The starting design was a nanobody (VHH) of 118 residues that sat with all three complementarity-determining regions (CDRs), and one framework residue, against a face of its target built from a strand and the loops around it. The target was a head-to-tail stopper from an unclassified member of the Caudoviricetes, the tailed bacteriophages. All structures and outcomes given here are a prediction model's reading of the interface, not laboratory measurements. Residues are numbered sequentially along each chain, not by an antibody scheme.

Target sequence: MNVKTKTSKRSEHIEAVRDVRSFDGGTVWADTYPNGLRVTLGDLPPQWSKELSVVDGPLYVVFSYRTPIAWRTHDRIVIPPVKYSATTTRHQNIVKEAWSL

Starting design: QVQLVQSGGGLVQAGGSLRLSCAASVRLSSLKSIGWYRQAPGKQRELVADIFRSGDIDYADSGKGRFTISRDNAKNTVYLQMNRLKPEDTAVYYCHAILRGEEPSEAWGQGTQVTVSS

Predicted complex (target, then binder):
């Protein structure tokens, strides 16, 4: 099977997450928030939404649609073990692969 | 500050249709996403539909197949067409946007009542 010379979207997203870089992949995307995140948090369950909302400092967040599916603080990585749609599971797997989890 | 001005809504009989509009004070391309939430009395606010800058759309299950989100970039306006309305669709509907940038922010519309009678 011939492999195209262009990098796949999935591979590009993995690299961006690995390097903790902001990116806009359509329905999967990530951004950095120097002072935490205070927006409406999609389908994130309340216990995780509360945990995220109280972070007071630099934060890197990966989103599937509007849902924060993973985040990185100065001292830890959080990937809530929440099951969503098949598409969001694929996005969660990008993060797990990027961070060797 | 991004302002979201809603129009549409009102009272309609079950089986009817309504179209909600939301005009943004900025180009839609400057938003990460724009869409609709709703809140019925005594219930938590829930997503209805969302359209991303890329054009990708996310529909909540409750309105899937009956509701259509669309946008008119020239008018900086997003629409929610709601067909085959049910009494369970009765709620205050809010336009919501996530802004692009290093410091995230969101904007909410003023809310519009949708009432579906039996």
């Amino acid at each position: 099977m011939n492999v195209k010379t262009k990098t796949s979207k999935r591979s590009e997203h993995i690299e961006a997450v690995r390097d903790v870089r902001s990116f806009d992949g359509g329905t999967v995307w990530a951004d950095t928030y120097p002072n935490g995140l205070r927006v409406t948090l999609g389908d994130l369950p309340p216990q995780w939404s509360k945990e995220l909302s109280v972070v007071d400092g630099p934060l890197y967040v990966v989103f599937s649609y509007r849902t924060p599916i993973a985040w990185r603080t100065h001292d830890r990585i959080v990937i809530p073990p929440v099951k969503y749609s098949a598409t969001t599971t694929r996005h969660q797997n990008i993060v797990k692969e990027a961070w060797s989890l | 500050q991004v302002q979201l001005v809603q129009s549409g809504g009102g009272l309609v009989q079950a089986g009817g249709s309504l179209r909600l509009s939301c005009a943004a004070s900025v180009r839609l391309s400057s938003l990460k996403s724009i869409g609709w939430y709703r809140q019925a009395p005594g219930k938590q606010r829930e997503l209805v539909a969302d359209i991303f800058r890329s054009g990708d759309i996310d529909y909540a299950d409750s309105g899937k197949g009956r509701f259509t989100i669309s946008r008119d970039n020239a008018k900086n306006t997003v629409y929610l067409q709601m067909n085959r309305l049910k009494p369970e669709d009765t709620a205050v509907y809010y336009c919501h946007a996530i802004l692009r940038g290093e410091e995230p922010s969101e904007a909410w519309g003023q809310g519009t009542q949708v009432t579906v009678s039996s």

In the starting model, binder Lys32 (CDR1) formed a salt bridge with target Asp24, hydrogen-bonded to the backbone of Gly26 and packed on Trp29. Asp50 (CDR2) paired with target Arg66, which also received hydrogen bonds from Ser33, Tyr37 and His96. Arg53 formed a second salt bridge with Asp24. Phe52 and Asp58 packed on Tyr65, and Asp56 on Thr27. In CDR3, Ile98 lay against Trp29 and Arg66, Glu103 hydrogen-bonded to Asn35, and Glu106 packed on Val39. This design was the first reference.

The first variant carried I34V and S54L, in CDR1 and CDR2, and E102G in CDR3. Its predicted grip on the target tightened greatly, and all three substitutions were carried into the reference. Ser54 had made only slight contact with Gly26, whereas Leu54 packed on it. Residue 34 stayed at the margin of Arg66, and Gly102 lost a faint contact with Tyr33 and Pro34. The larger nonpolar surface of Leu54 may have contributed, but the three effects were not separated.

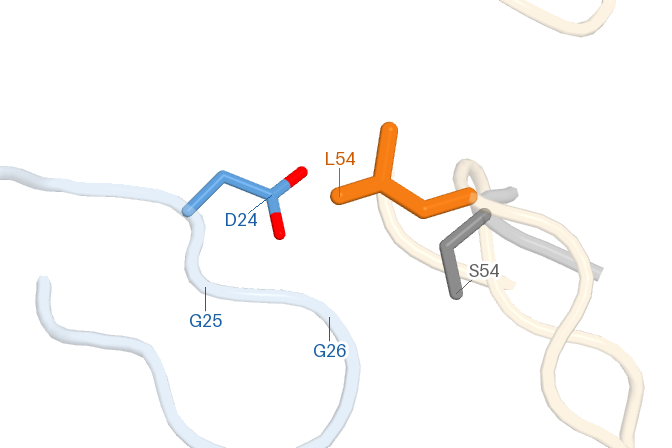
Close-up of S54L near target residues Asp24, Gly25 and Gly26, with the old side chain in gray, the new one in orange and the target in blue. Each close-up shows one of several predicted models, with close polar atoms joined by dashes; the text follows the consensus of the predictions, so the two can differ.

The next variant paired D56N (CDR2) with E106D (CDR3). The predicted change in binding was essentially none, and the reference stood. Asn56 still packed on Thr27, as Asp56 had. Asp106 kept its packing on Val39 but lost the hydrogen bond that Glu106 had made to the backbone of Thr40, perhaps because its side chain is shorter.

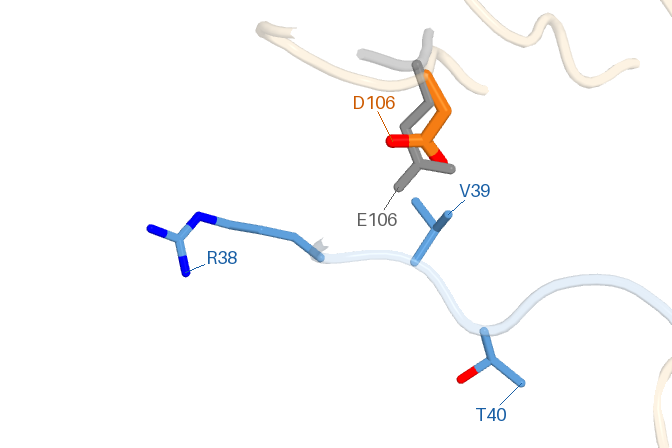
Close-up of E106D near target residues Arg38, Val39 and Thr40.

F52L (CDR2) and G101T (CDR3) were then combined. The thing to know about this pair is that it was predicted to weaken the interaction with the target severely; the reference was kept. Phe52 had packed on Tyr65, and the backbone of Gly101 had hydrogen-bonded to Asp31. The model no longer placed the variant confidently, so neither new contact can be described. Loss of an aromatic ring beside Tyr65 is a plausible factor, though the pair was not split.

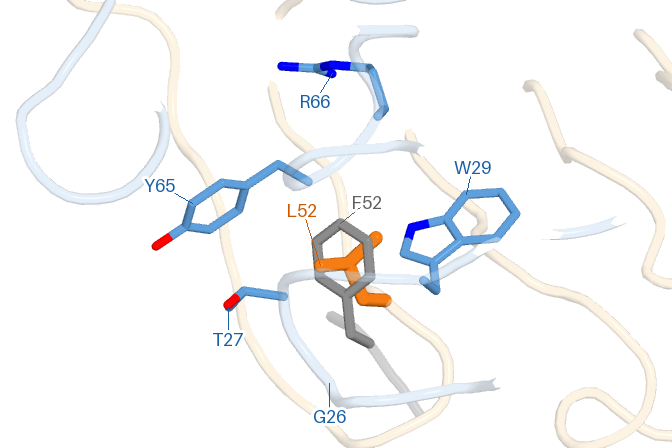
Close-up of F52L near target residues Gly26, Thr27, Trp29, Tyr65 and Arg66.

A single substitution, K32I in CDR1, came next. The change seemed to help, with binding predicted to be better, and Ile32 entered the reference. Lys32 had held a salt bridge with Asp24 and a hydrogen bond to the Gly26 backbone; Ile32 gave up both but still packed on Asp24 and Trp29. Binder Arg100 now formed a salt bridge with Asp24. A nonpolar side chain probably suited the Trp29 surface, while arginines still answered the charge of Asp24.

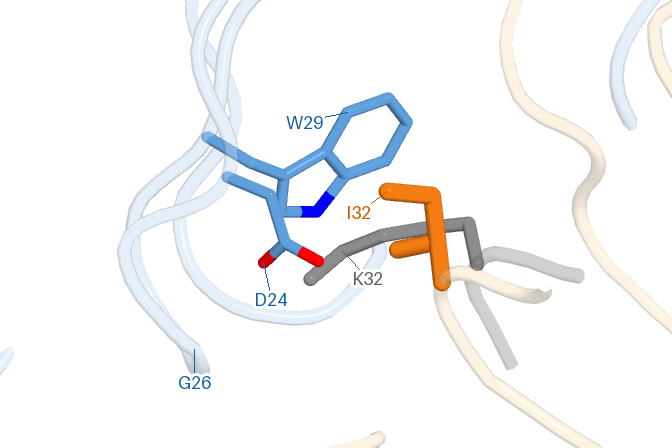
Close-up of K32I near target residues Asp24, Gly26 and Trp29.

I32M, at the same CDR1 position, was joined by E106T in CDR3. Following these substitutions, the complex was predicted to be more stable, and both were carried forward. Met32 kept the packing on Asp24 and Trp29. Thr106 lost the hydrogen bonds of Glu106 to Thr40 and only grazed Val39 and Leu41. Elsewhere, Leu54 reached Asp24 and Ser105 hydrogen-bonded to the Leu37 backbone, while the Arg100 salt bridge disappeared. These shifts may have offset the losses, but the share of each substitution is unknown.

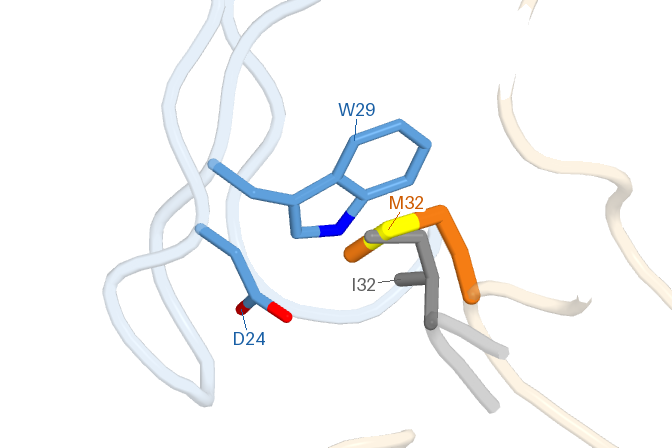
Close-up of I32M near target residues Asp24 and Trp29.

I98S altered the center of CDR3. The binder with this substitution was predicted to be a far weaker hit than the reference, which was retained. Ile98 had packed on Trp29, Leu41 and Arg66; Ser98 kept only a marginal contact with Arg66. Hydrogen bonds to Arg66 from Ser33 and from the His96 backbone were also lost. A small polar side chain likely could not replace the nonpolar contact that isoleucine had supplied.

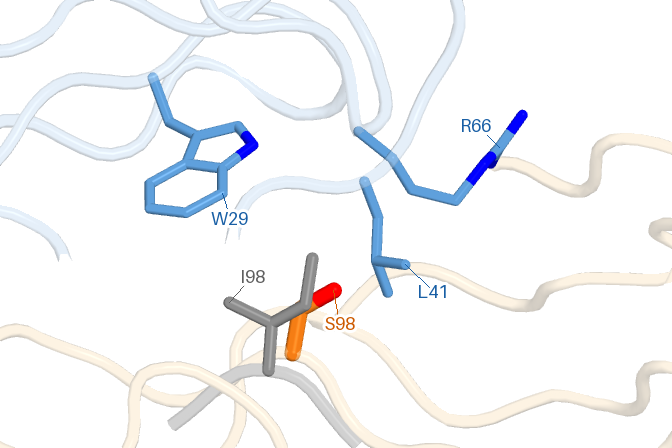
Close-up of I98S near target residues Trp29, Leu41 and Arg66.

D50E lengthened an acidic side chain in CDR2. The predicted grip of this variant neither tightened nor loosened appreciably, and the reference was unchanged. Glu50 preserved both the packing and the salt bridge with Arg66. Asp58 gained a salt bridge with the same arginine, while the hydrogen bonds from Ser33 and His96 were lost. Retention of the negative charge probably explains the tolerance.

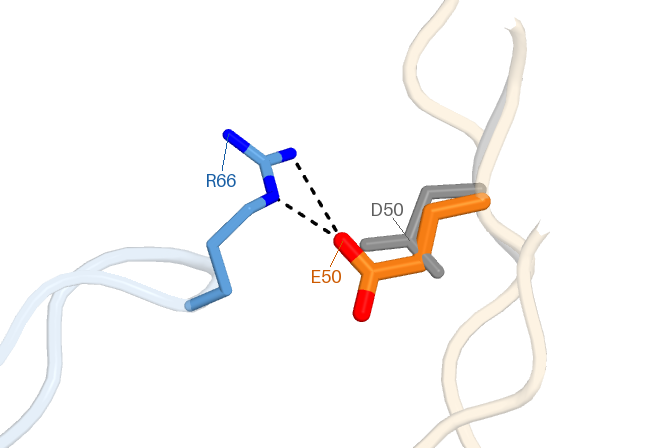
Close-up of D50E near target residue Arg66.

H96N and R100H were introduced together in CDR3. The predicted binding change was again close to none, and neither was adopted. Asn96 reproduced both hydrogen bonds of His96 to Arg66, one from the backbone and one from the side chain. His100, like Arg100, lay only at the edge of Asp31. Hydrogen bonds from Glu103 to Asn35 and from Ser105 to the Leu37 backbone were lost. Asparagine, also polar, appeared an adequate substitute for histidine.

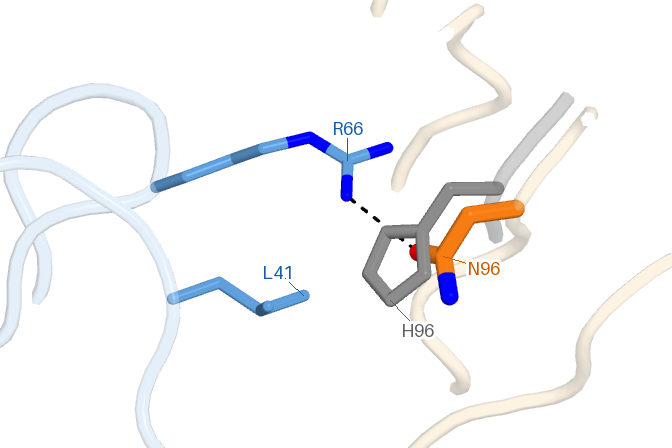
Close-up of H96N near target residues Leu41 and Arg66.

Two neighboring CDR2 positions were changed by R53Y and L54A. The thing to know about the pair is that it was predicted to weaken the interaction greatly, so the reference remained. Arg53 had formed a salt bridge with Asp24, and Leu54 had packed on Asp24 and Gly26. No reliable placement emerged for the variant. Loss of positive charge and of nonpolar bulk may both have mattered, but the test could not divide them.

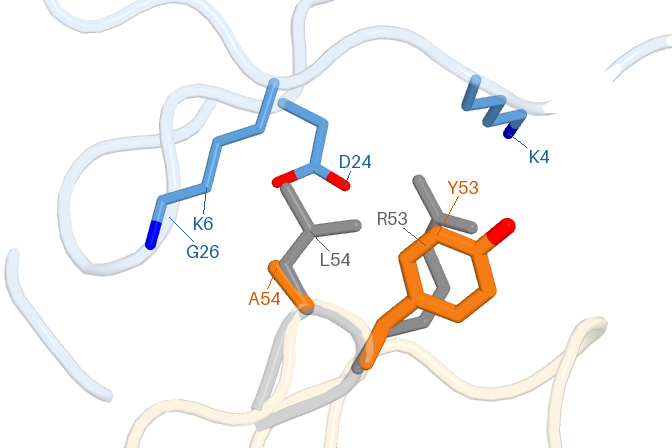
Close-up of L54A and R53Y near target residues Lys4, Lys6, Asp24 and Gly26.

R53Y was also tried with R100K and S105P, both in CDR3. The combined change seemed to hurt, with a large predicted loss of binding, and was not carried forward. The reference had the Arg53 salt bridge with Asp24, a slight contact between Arg100 and Asp31, and Ser105 packed on Tyr33 and hydrogen-bonded to the Leu37 backbone. The modelled pose was too uncertain to read. Tyrosine cannot supply arginine's charge, and proline lacks the hydroxyl of serine; either could have contributed.

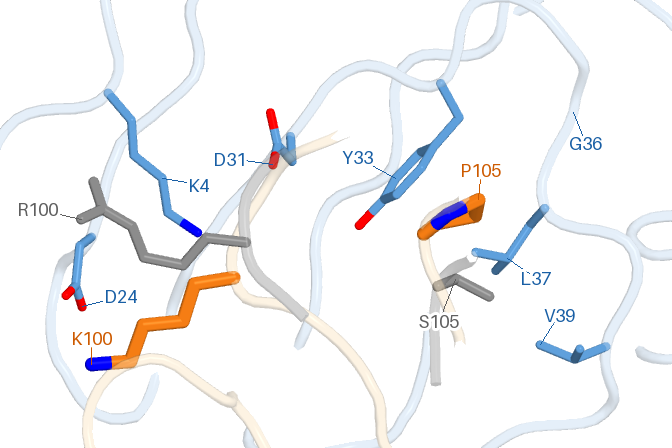
Close-up of S105P and R100K near target residues Lys4, Asp24, Asp31, Tyr33, Gly36, Leu37 and Val39.

D58G in CDR2 was combined with R100P and G101D in CDR3. Following these substitutions, the complex was predicted to be far less stable, and the reference stood. Asp58 had packed on Tyr65, Arg100 had lain near Asp31, and the Gly101 backbone had hydrogen-bonded to Asp31. The replacements had no dependable pose. An acidic Asp101 close to acidic Asp31 would be expected to repel it, although the other two changes could also have been responsible.

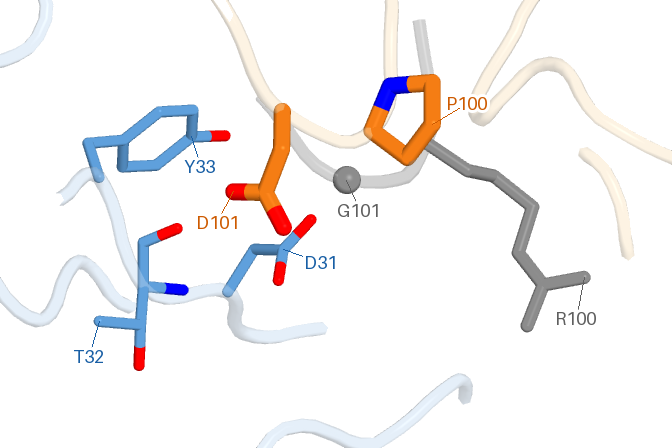
Close-up of G101D and R100P, with the variant laid onto the earlier design's pose, near target residues Asp31, Thr32 and Tyr33.

S33T was tested alone in CDR1. The binder with this substitution was predicted to be a hit comparable to the reference, which was kept. Ser33 had hydrogen-bonded to Arg66; Thr33 packed on that arginine instead. The Leu99 backbone gained a hydrogen bond to Tyr33, and Ser105 packed on Leu37. The added methyl group probably provided contact that compensated for the lost hydrogen bond.

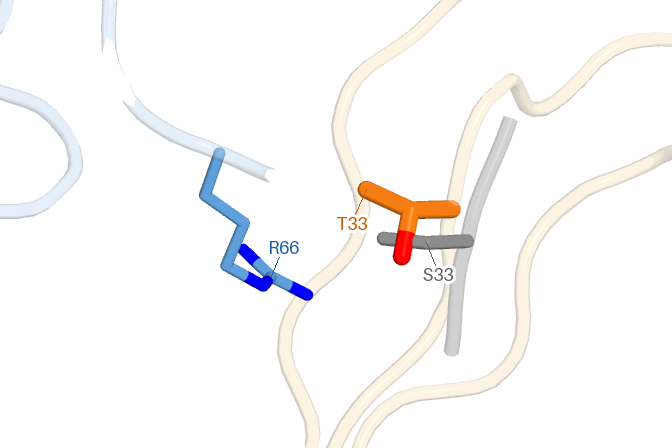
Close-up of S33T near target residue Arg66.

D56L, in CDR2, was also a single substitution. Its predicted grip on the target loosened greatly, and Asp56 was retained. Leu56 still packed on Thr27 and added contact with Gly26, so the listed contacts do not explain the loss. A preference for a polar side chain here is one possible inference, consistent with the earlier tolerance of asparagine.

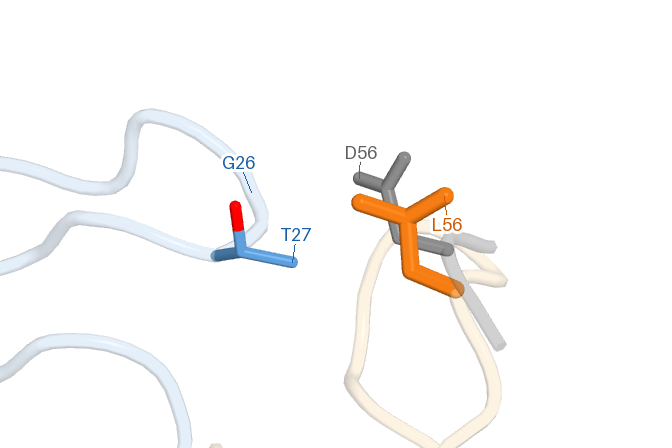
Close-up of D56L near target residues Gly26 and Thr27.

The next variant combined S33K (CDR1), D56Y (CDR2) and E103I (CDR3). The predicted change in binding was a large decrease, and none was adopted. Ser33 had hydrogen-bonded to Arg66, Asp56 had packed on Thr27, and Glu103 had hydrogen-bonded to Asn35. The new interface could not be modelled with confidence. Lys33 would bring positive charge toward Arg66, a likely but unisolated liability.

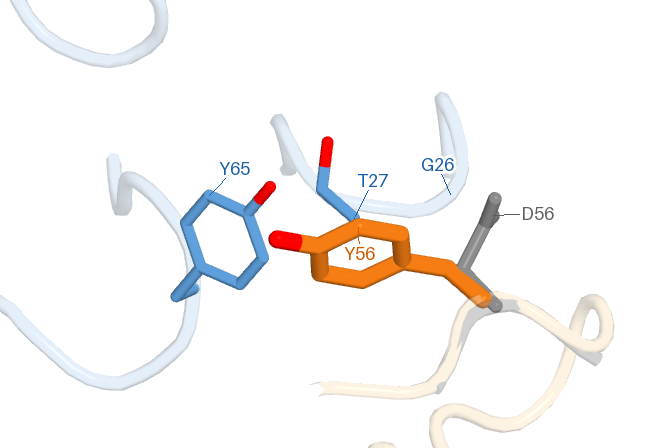
Close-up of D56Y, with the variant laid onto the earlier design's pose, near target residues Gly26, Thr27 and Tyr65.

S33K appeared again, now with G35L (CDR1) and D50F (CDR2). The thing to know about this trio is that it was predicted to weaken the interaction severely; the reference was unchanged. Ser33 and Asp50 had both engaged Arg66, the latter through a salt bridge, while Gly35 had barely reached it. The variant's pose was unreliable. Exchanging a negative charge for phenylalanine and adding a lysine probably suited Arg66 poorly, but the effects remained joined.

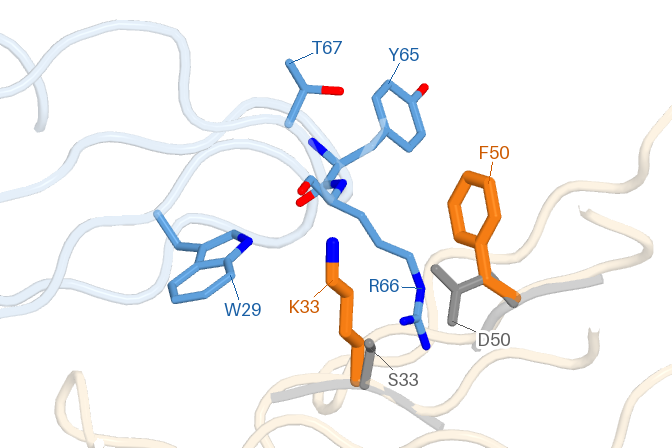
Close-up of S33K and D50F, with the variant laid onto the earlier design's pose, near target residues Trp29, Tyr65, Arg66 and Thr67.

V34Q (CDR1), L54N (CDR2) and G101K (CDR3) were introduced together. The change seemed to hurt, with far weaker binding predicted, and the reference was retained. Val34 had touched Arg66 only lightly, Leu54 had packed on Asp24 and Gly26, and the Gly101 backbone had hydrogen-bonded to Asp31. No trustworthy pose was obtained. Replacement of nonpolar Leu54 by polar asparagine may have contributed, but no single substitution can be blamed.

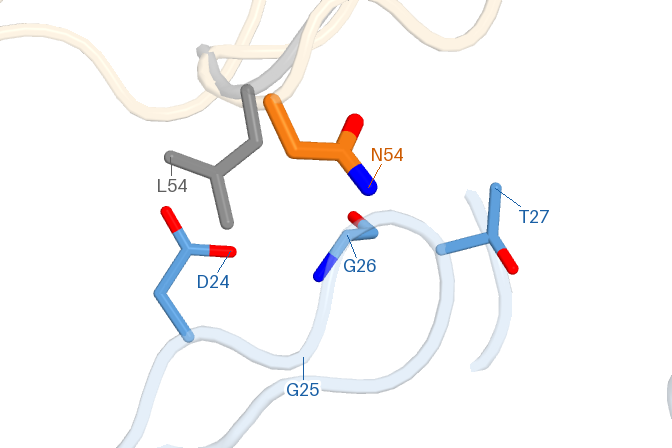
Close-up of L54N, with the variant laid onto the earlier design's pose, near target residues Asp24, Gly25, Gly26 and Thr27.

L31I exchanged one nonpolar CDR1 residue for another. Following it, the complex was predicted to be about equally stable, and the substitution was not adopted. Neither Leu31 nor Ile31 held a steady contact with the target, which fits the small effect. The only gain was packing of binder Leu47 on Arg66.

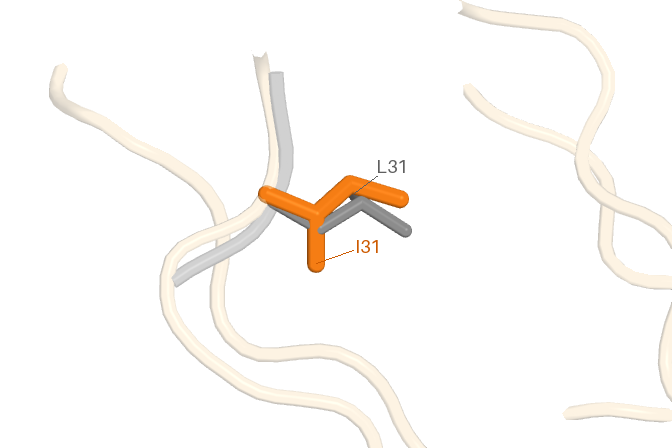
Close-up of L31I, with no target residue close enough to be drawn.

M32L (CDR1) was paired with S105R (CDR3). The binder with both was predicted to be a far weaker hit than the reference, and neither was kept. Leu32 packed on Asp24 and Trp29 just as Met32 had. Ser105 had packed on Tyr33 and hydrogen-bonded to the Leu37 backbone; Arg105 instead formed a salt bridge with Asp31. Contacts of Leu54 with Asp24, Gly101 with Asp31 and Glu103 with Asn35 were lost. The bulk of arginine may have disturbed the loop, although the pair was not separated.

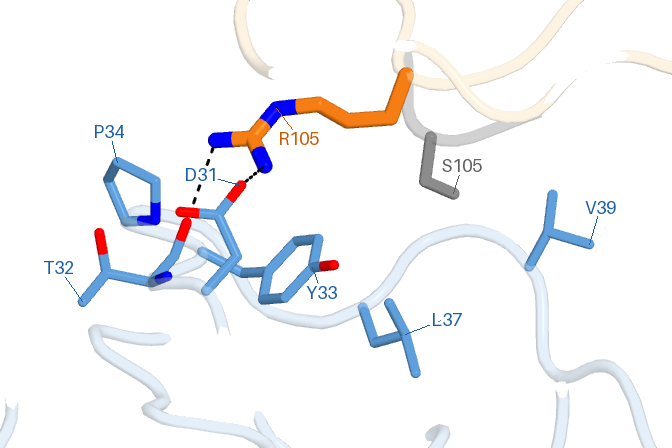
Close-up of S105R near target residues Asp31, Thr32, Tyr33, Pro34, Leu37 and Val39.

The overall best was therefore the reference that carried I34V, S54L, E102G, K32M and E106T relative to the start. It was predicted to bind far more strongly than the starting design, with a confidently modelled interface.

Final design: QVQLVQSGGGLVQAGGSLRLSCAASVRLSSLMSVGWYRQAPGKQRELVADIFRLGDIDYADSGKGRFTISRDNAKNTVYLQMNRLKPEDTAVYYCHAILRGGEPSTAWGQGTQVTVSS

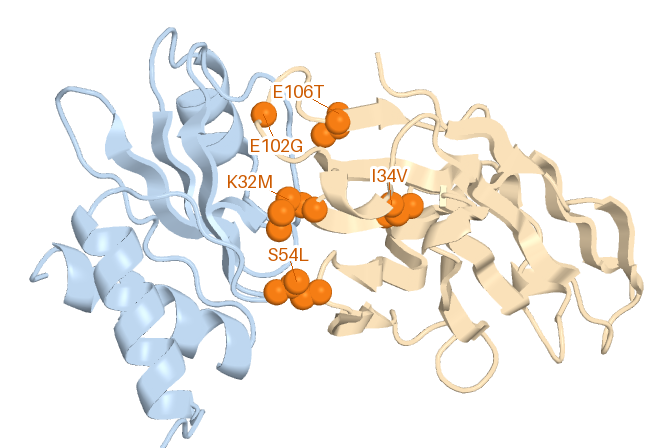
The whole final complex, with the target in pale blue, the binder in pale orange and the side chains that differ from the start as orange spheres.

Taken together, the predictions favor a binder that meets this target with nonpolar surface at Trp29 and matched charge on either side. Position 98 calls for a nonpolar side chain such as isoleucine; serine there was costly on its own. Position 32 also favors nonpolar character, with isoleucine preferred to lysine. Position 50 should stay acidic to pair with Arg66, and position 33 should stay small and uncharged, as serine or threonine. Position 56 appears to favor a polar side chain, since leucine alone was harmful. Position 96 accepted histidine or asparagine, both able to hydrogen-bond to Arg66.

Other lessons are less certain because the substitutions came in groups. The predictions are consistent with keeping arginine at 53 for Asp24, leucine at 54 for Asp24 and Gly26, phenylalanine at 52 for Tyr65, glycine at 101 near Asp31 and serine at 105 near Tyr33 and Leu37. The features best avoided are added positive charge facing Arg66, loss of the nonpolar contact at 98, and a greasy residue at 56.